User: How does a small helical protein hold on to a surface where greasy side chains sit among charged ones, many of them on loops? The target is a cupin domain-containing protein from Bacillaceae, possibly just one domain of it, and the binder is a 64-residue minibinder.

Target: ERGIANPSIQTLKVLAKNLDIPTFMFFLEETNTSDLVVRKNERKKMIVDNLSYELLSPDFKGNLATVIMNVPPNTTSSEKLLAHKGEEIALILEGKIKIYLSEEEYILEKGDSVKIPTNLRHKWENTFNQNAVVLFSVTPPIF

Starting binder: NREKQLEFLEEFEENMVEQLEEMEEEEEEAEDEEESEELMEEFEEQIEYYFEFYIKMQKALLKQ

Predicted structure:
Amino acid sequence: ERGIANPSIQTLKVLAKNLDIPTFMFFLEETNTSDLVVRKNERKKMIVDNLSYELLSPDFKGNLATVIMNVPPNTTSSEKLLAHKGEEIALILEGKIKIYLSEEEYILEKGDSVKIPTNLRHKWENTFNQNAVVLFSVTPPIF
Amino acid sequence: NREKQLEFLEEFEENMVEQLEEMEEEEEEAEDEEESEELMEEFEEQIEYYFEFYIKMQKALLKQ
């Protein structure tokens, strides 16, 4: 049985007319578009075990988040391979970095990308002499 | 930079709680024991994933 406690479309139309606003405005969330822009110097940032993470999206709300991960030489993203809900796509922006995908490993270079399906065990490791920069987006936003 | 790290952690924490609550609800809505067990295993793996990073982030901020 569907709930009847919600206002009907007709009720919303009456409210819109009496408030001198179009009916469709009741279905739109107000967004200040300046809240959608993230400037480089305003990124939320975290540093853990020499890795740095910068959030390119305004927050982790919604269905998508994008993060830049800076991985210094001889640094790994985790001690063991981990899986999480959400699928992600990563792009190497600078340097070289190794990714472990389940039982396989791959070396990725600037310009290379990889898709990591939901629940696939993985980790990143920089075994090279240069800082690596990885951009990744994930949905749902579980990093 | 400490302020930006606190903001990052706050956003991470809010999302972590939301995602774990959604997974718990999915497990409670499982249709049989096999599905319930599979979802519980995914839930436990997700908790391990989050604690790998969340605890490290908290410790990093306390040292600053």

Advisor: It has to cover the nonpolar patches without stranding charges or backbone groups away from water and other partners. The starting binder lays two helices against the site and serves as the first incumbent, meaning the best design so far. All structures and binding effects discussed here are computed, not measured.

User: The first round pairs F8K with L61Y. Could these edits cost the binder some of its grip?

Advisor: Yes, the predicted grip loosens. Binder F8, on helix 1, nestles among target K44, K45, M46, Y53, L55, F60 and F143, while L61, on helix 2, rests on target M46. The variant cannot be placed reliably. A charge in that largely nonpolar pocket is a plausible cause, though L61Y may contribute.

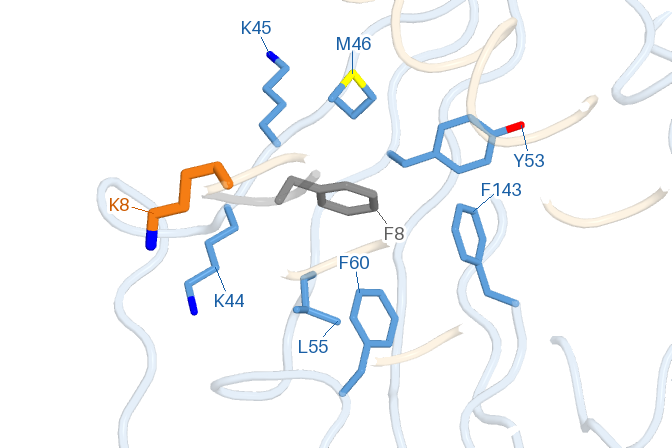
F8K is overlaid on the earlier pose, with the old side chain gray, the new one orange and target residues, including M46, Y53 and F60, blue. Throughout, dashed lines are the polar contacts of just the one model drawn; only those that persist from model to model count as bonds in the text.

User: Would the K56R variant be predicted to bind less well than the incumbent?

Advisor: No, comparable binding is predicted. Lysine and arginine both lie against target V48. Arginine trades the salt bridge with target D49 for a hydrogen bond to the target's S77 backbone, and binder K4 loses its bond to target N41. The changes appear to balance, and the edit is not kept.

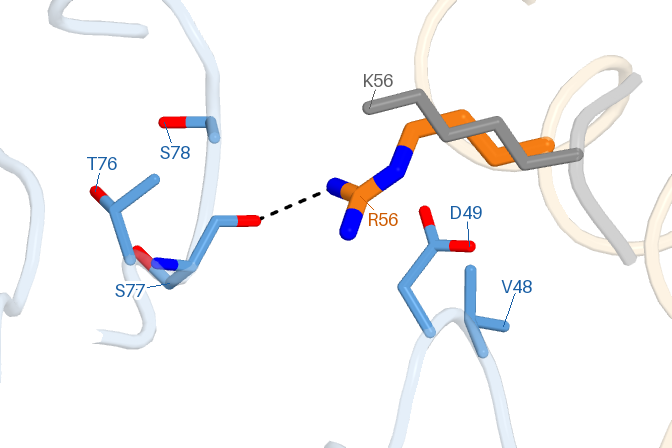
K56R is shown with target V48, D49 and S77.

User: If L9F and E42G were made, would binding suffer?

Advisor: No, it is predicted to hold steady. Binder position 9 only grazes target M46 with either side chain. Glycine gives up the faint touch of E42 on target N119, and binder M23 leaves target K85. Neither edited residue seems to contribute much in this design.

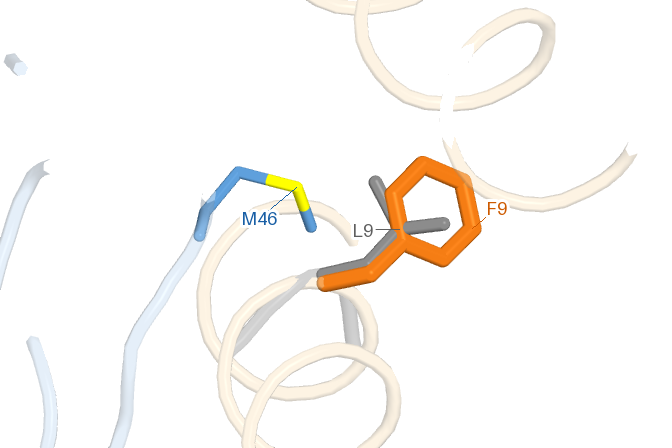
L9F is shown beside target M46.

User: True or false: a variant with F8L and E52Q is predicted to bind about as well as the incumbent.

Advisor: False; it is predicted to bind worse, with no dependable pose. Leucine is nonpolar but may underfill the space that the F8 ring occupies. Binder E52, which lies against target S78 and L82, also loses its charge, so the blame cannot be assigned.

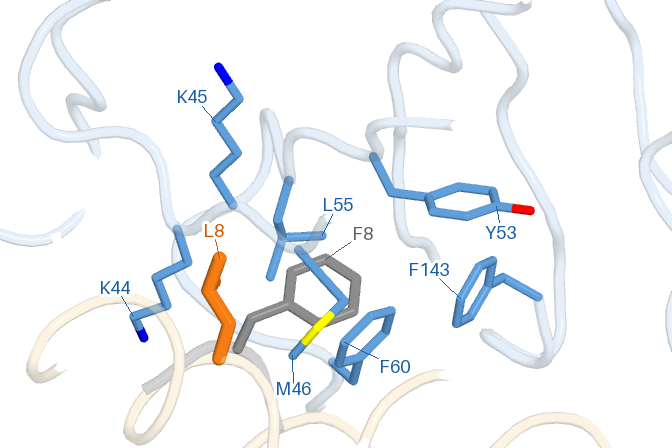
F8L is overlaid on the earlier pose among target M46, Y53, L55 and F60.

User: Could F8D with L61Y loosen the binder's hold?

Advisor: Yes, the modelled hold weakens, and the variant's placement is uncertain. Aspartate would put a short, charged side chain where the ring meets target L55 and F60. Every F8 replacement tried accompanies a loss, which suggests the ring matters, although each comes with a second edit.

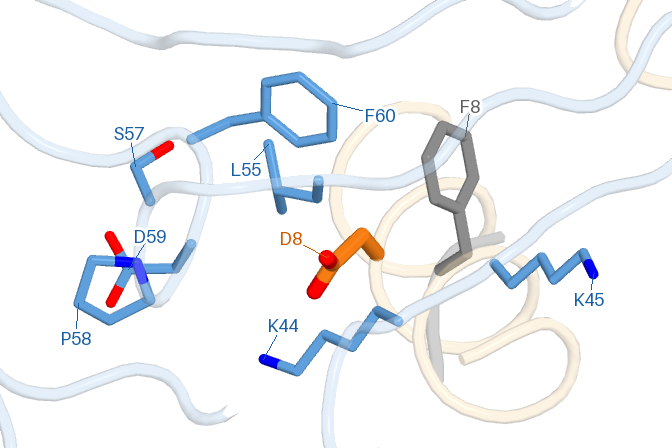
F8D is overlaid on the earlier pose near target K44, L55, D59 and F60.

User: Is weaker binding predicted for M23L?

Advisor: No, similar binding is expected. Binder M23 leans on target K85, whereas leucine finds no lasting partner. Binder Q46 also loses its contacts with target K85 and I142, while binder F53 gains one with target Y53. The methionine's contact looks dispensable, but the incumbent stays.

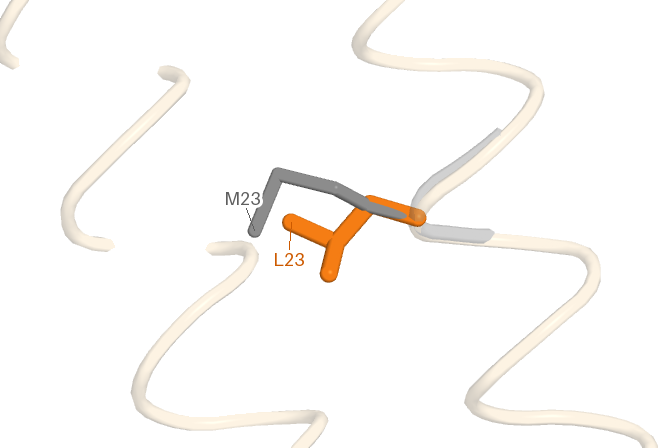
M23L is shown with the old binder overlaid on the new pose and no target residue near enough to draw.

User: Would binding suffer under the same swap elsewhere, M57L?

Advisor: Yes, it is predicted to suffer. Binder M57 reaches target M46, V48 and F143, and the leucine variant has no trustworthy pose. Both side chains are nonpolar, so shape is the likely issue: flexible, unbranched methionine may fit where forked leucine cannot.

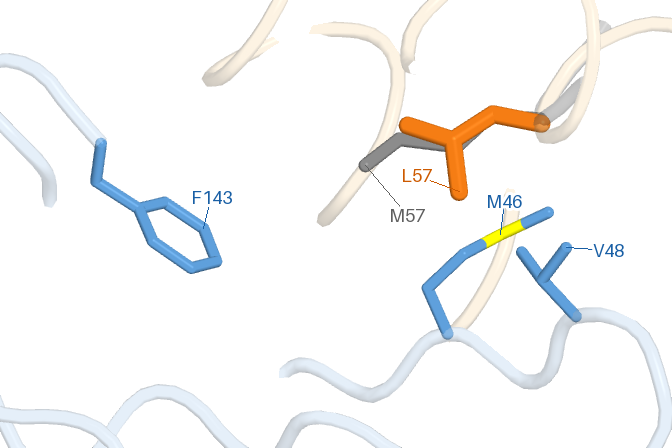
M57L is shown with target M46, V48 and F143.

User: Here is a claim: the Y50W variant and the incumbent are expected to bind about equally. Is it true?

Advisor: True, according to the predictions. Either ring lies on target I142. Binder F12 and F53 pick up target F60 and Y53 respectively, while binder F8 and M23 let go of target F143 and K85. A larger aromatic seems tolerated without benefit.

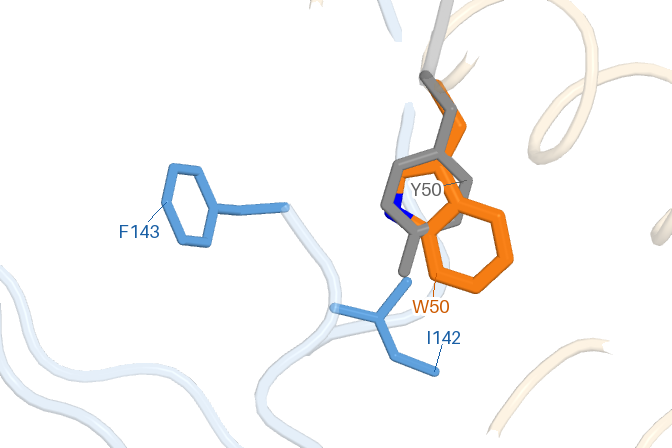
Y50W is shown beside target I142 and F143.

User: Could Q5Y together with F12V cost some grip?

Advisor: Yes, the computed grip slackens. Binder Q5 hydrogen-bonds to the backbone of a target strand at K45 and I47 and touches target M46, while F12 meets target F143. No reliable pose emerges. Tyrosine may disturb the strand contact, or valine may fall short of F143.

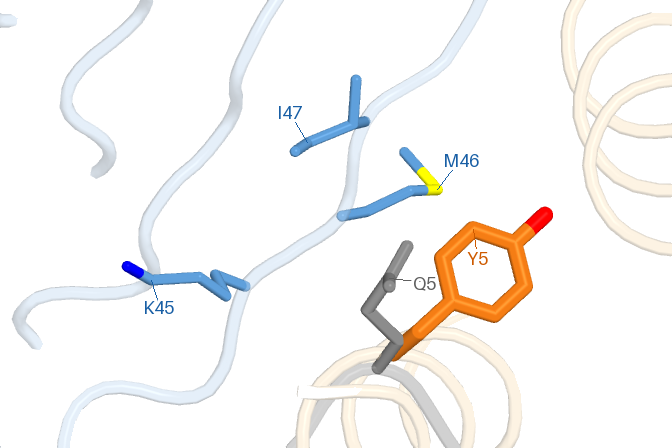
Q5Y is shown with target K45, M46 and I47.

User: Would poorer binding be expected from E11L plus Q46T?

Advisor: No, better binding is predicted, and this variant becomes the incumbent. Binder E11 forms salt bridges with target K44 and K61 but sits near the negative target D59. Leucine gives up the bridges and still lies against K44, D59 and F60, so relief of repulsion may help. T46, like the glutamine, touches target H84 and I142 and bonds to the K85 backbone.

Elsewhere, binder Q19, E42 and E45 gain packing, while a few contacts go, including binder K56's bridge to target D49. Neither edit can take the credit alone.

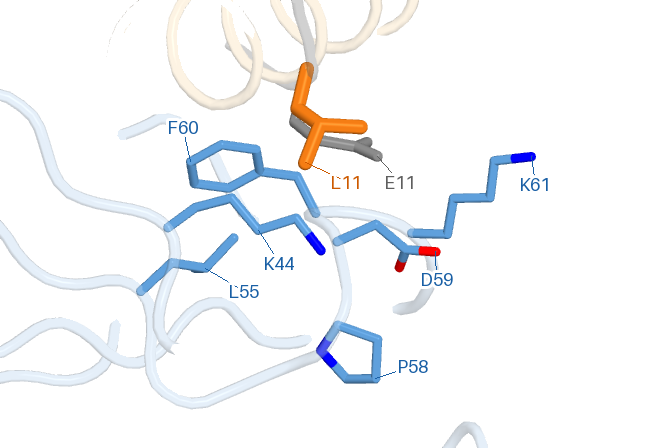
E11L is shown with target K44, D59, F60 and K61.

User: If E7N and K56R were added to that design, would binding suffer?

Advisor: No, predicted binding holds level. Asparagine rests on target K44 as the glutamate does. R56 keeps target V48 and adds a salt bridge to target D49 and a bond to the S77 backbone. Such polar contacts may barely repay the water they displace. Neither edit is kept.

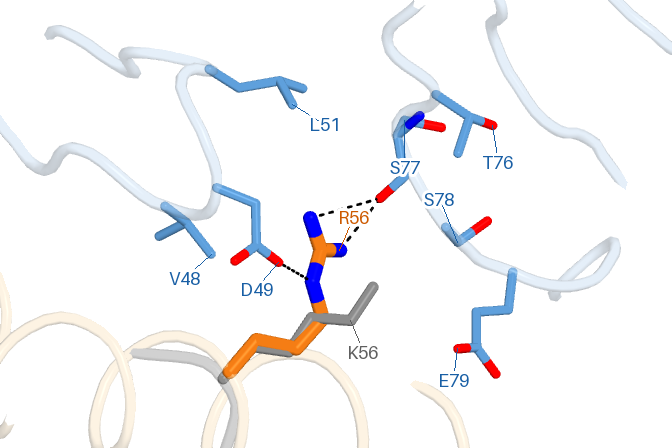
K56R is shown among target V48, D49, S77 and their neighbours.

User: True or false: Q19H with Y49H leaves modelled binding about the same.

Advisor: False; predicted binding is far worse, and the pose is unresolved. Binder Q19 touches target P141 and I142, while Y49 spans target L82, H84, I142 and F143. The smaller, more polar histidine may fail to join those loops as tyrosine does, though Q19H could share the blame.

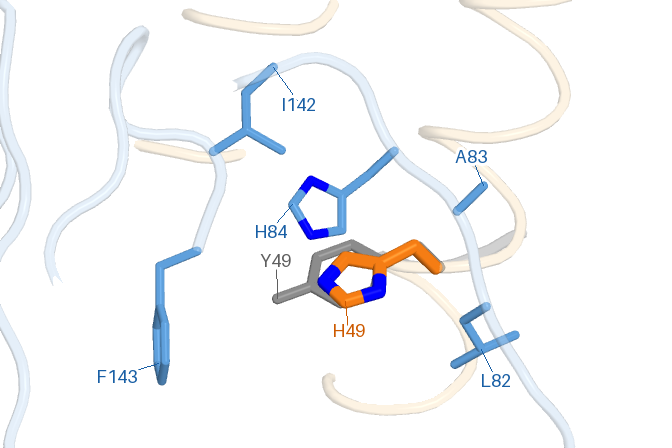
Y49H is overlaid on the earlier pose near target L82, H84, I142 and F143.

User: Could L11Y weaken the grip?

Advisor: Yes, the modelled grip loosens. Tyrosine meets the same target residues as leucine, K44, D59 and F60, and binder Y49 and M57 even regain contacts. The contacts therefore do not explain the loss; the bulkier, hydroxyl-bearing ring may simply fit less comfortably.

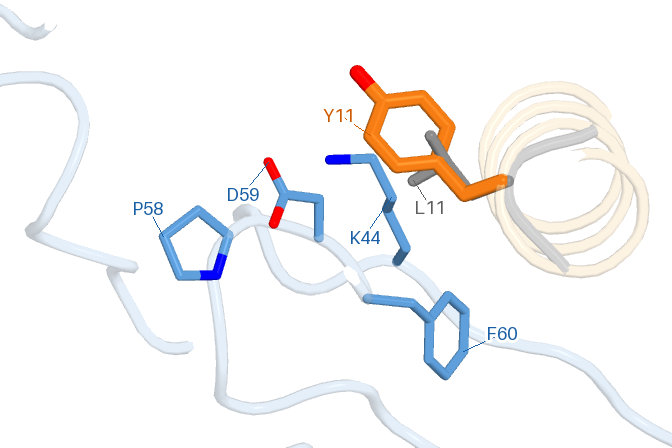
L11Y is shown near target K44, D59 and F60, with the old binder overlaid on the new pose.

User: Is a variant carrying E14R and T46V predicted to bind less well?

Advisor: Yes, far weaker binding is predicted, with no settled placement. Valine resembles threonine in shape but has no hydroxyl to offer the backbone of target K85. Binder E14 only brushes target K61, yet arginine would bring a like charge near it. Either effect could matter.

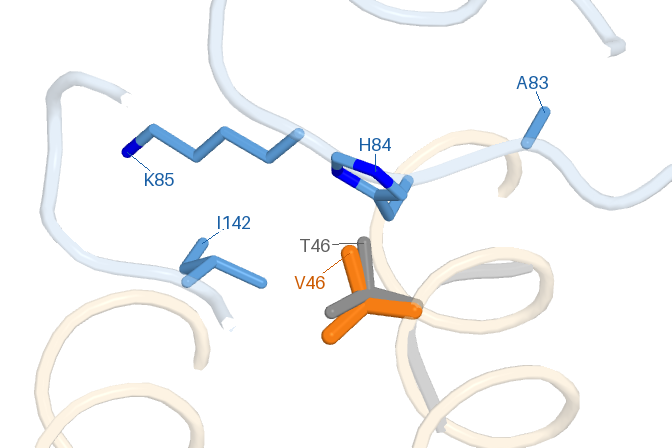
T46V is overlaid on the earlier pose beside target H84, K85 and I142.

User: If M23F were made, would binding be harmed?

Advisor: Yes, it is predicted to weaken. The ring settles on target I9 instead of K85. Binder F43 now meets K85, while binder E42 loses its hold on target K85 and N119. Since M23L also leaves K85 without penalty, this wider rearrangement is the likelier cause.

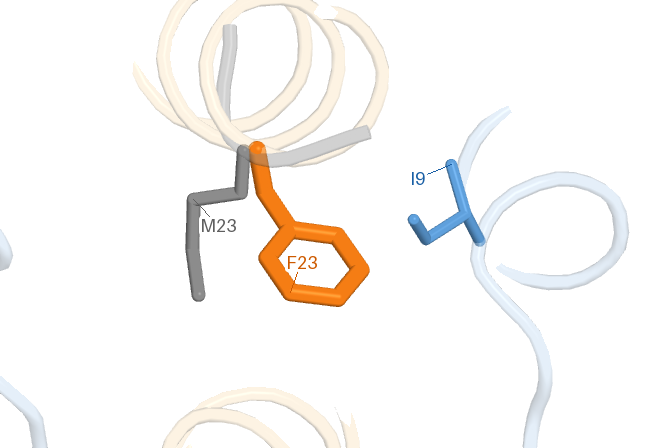
M23F is shown with target I9, the old binder overlaid on the new pose.

User: The claim this round is that K4E with E26W matches the incumbent. True or false?

Advisor: False; computed binding is far worse. Binder K4 bonds to the backbone of target N41, whereas glutamate merely skims target K44 and K45. Tryptophan forfeits the E26 salt bridge to target K85 and finds no stable replacement. Binder E42 also loses target N119. Removing polar anchors at both ends of helix 1 may explain the drop, but their shares are unknown.

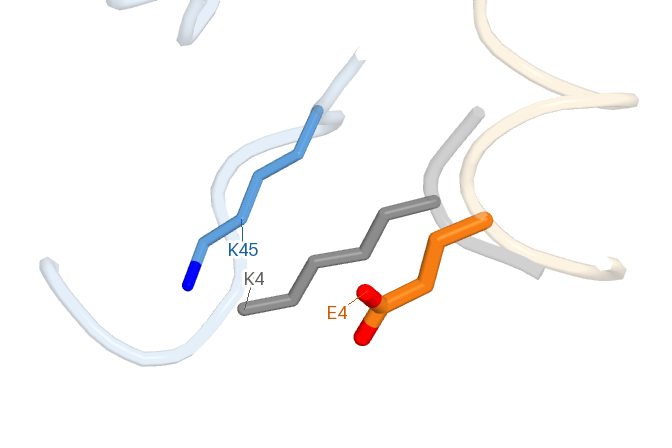
K4E is shown near target K45, with the old binder overlaid on the new pose.

User: Could E45L cost the binder some of its hold?

Advisor: No, the predicted hold tightens, and the edit joins the incumbent. Glutamate touches target A83, while leucine covers both A83 and N119. Binder E52 gains target L82, and binder E7 slips off target K44. Leucine probably suits the alanine's methyl group better than a carboxylate that prefers water.

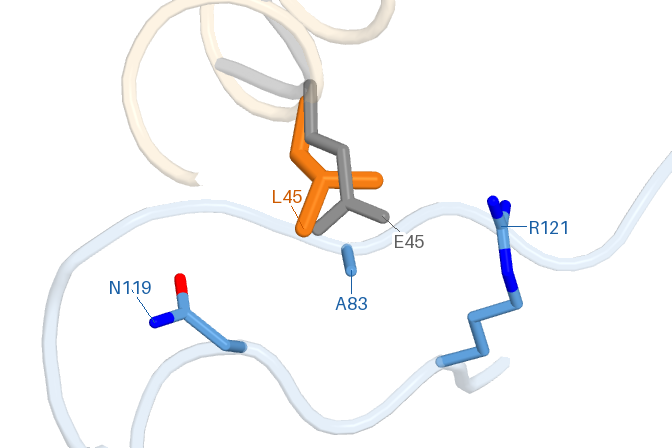
E45L is shown with target A83, N119 and R121.

User: Would weaker binding be predicted for Y50E and K56E together?

Advisor: Yes, much weaker binding is predicted, and no credible pose is found. Binder Y50 lies on target I142, and K56 on target V48. One glutamate replaces a ring against a nonpolar residue, and the other may be repelled by target D49. Their effects cannot be separated.

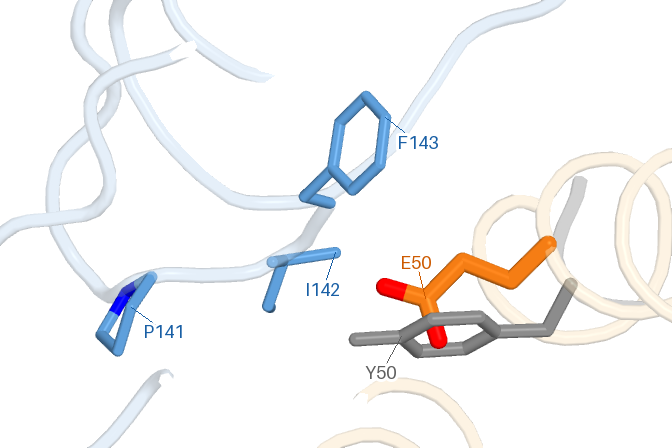
Y50E is overlaid on the earlier pose beside target P141, I142 and F143.

User: Would binding suffer with F53M?

Advisor: No, it is predicted to improve, so the edit is kept. Methionine touches target Y53 and F143, just as phenylalanine does. Nearby, binder Y50 now packs against target F143 and bonds to its backbone, and binder Q5 adds packing on target I47. A flexible side chain may let its neighbours settle closer.

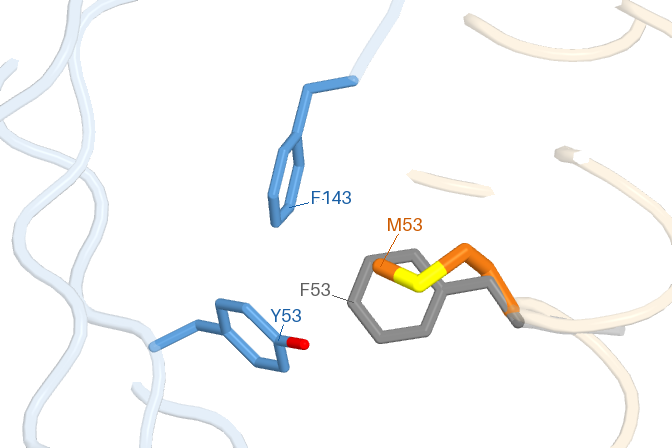
F53M is shown with target Y53 and F143.

User: Which design comes out best overall?

Advisor: The one carrying E11L, E45L, Q46T and F53M. It is predicted to bind far better than the start, and its interface is modelled with confidence.

Final binder: NREKQLEFLELFEENMVEQLEEMEEEEEEAEDEEESEELMEEFELTIEYYFEMYIKMQKALLKQ

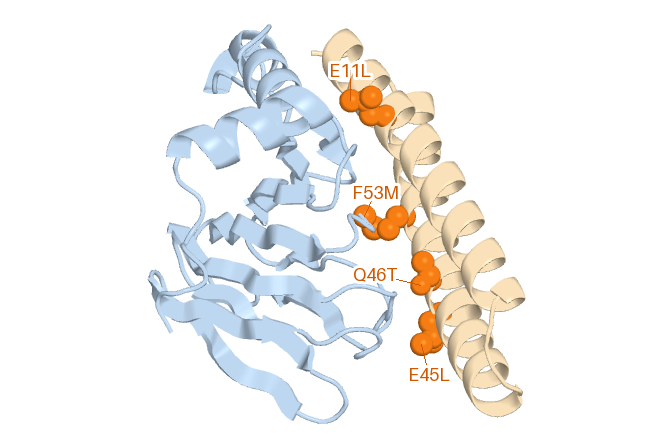
The final complex shows the target in pale blue, the binder in pale orange and the side chains that differ from the start as orange spheres.

User: What does this target want from a binder, then?

Advisor: The predictions favor a well-fitted nonpolar core. Binder F8 sits by target M46, Y53 and L55, and aromatics at binder 49 and 50 cover target I142 and F143, though the need for those rings is inferred from paired edits. Single edits favor methionine over phenylalanine at binder 53, methionine over leucine at 57, leucine over glutamate at 45 and leucine over tyrosine at 11.

Around that core, the predictions appear to favor hydrogen bonds to the target's backbone from binder K4, Q5 and T46, plus the E26 salt bridge to target K85, again on paired evidence. They argue against charges at binder 8 or 50, a bulky ring at 23, and probably acidic side chains near target D49. Extra polar contacts from arginine at binder 56 bring no predicted gain, so fit seems a better guide than simply adding contacts.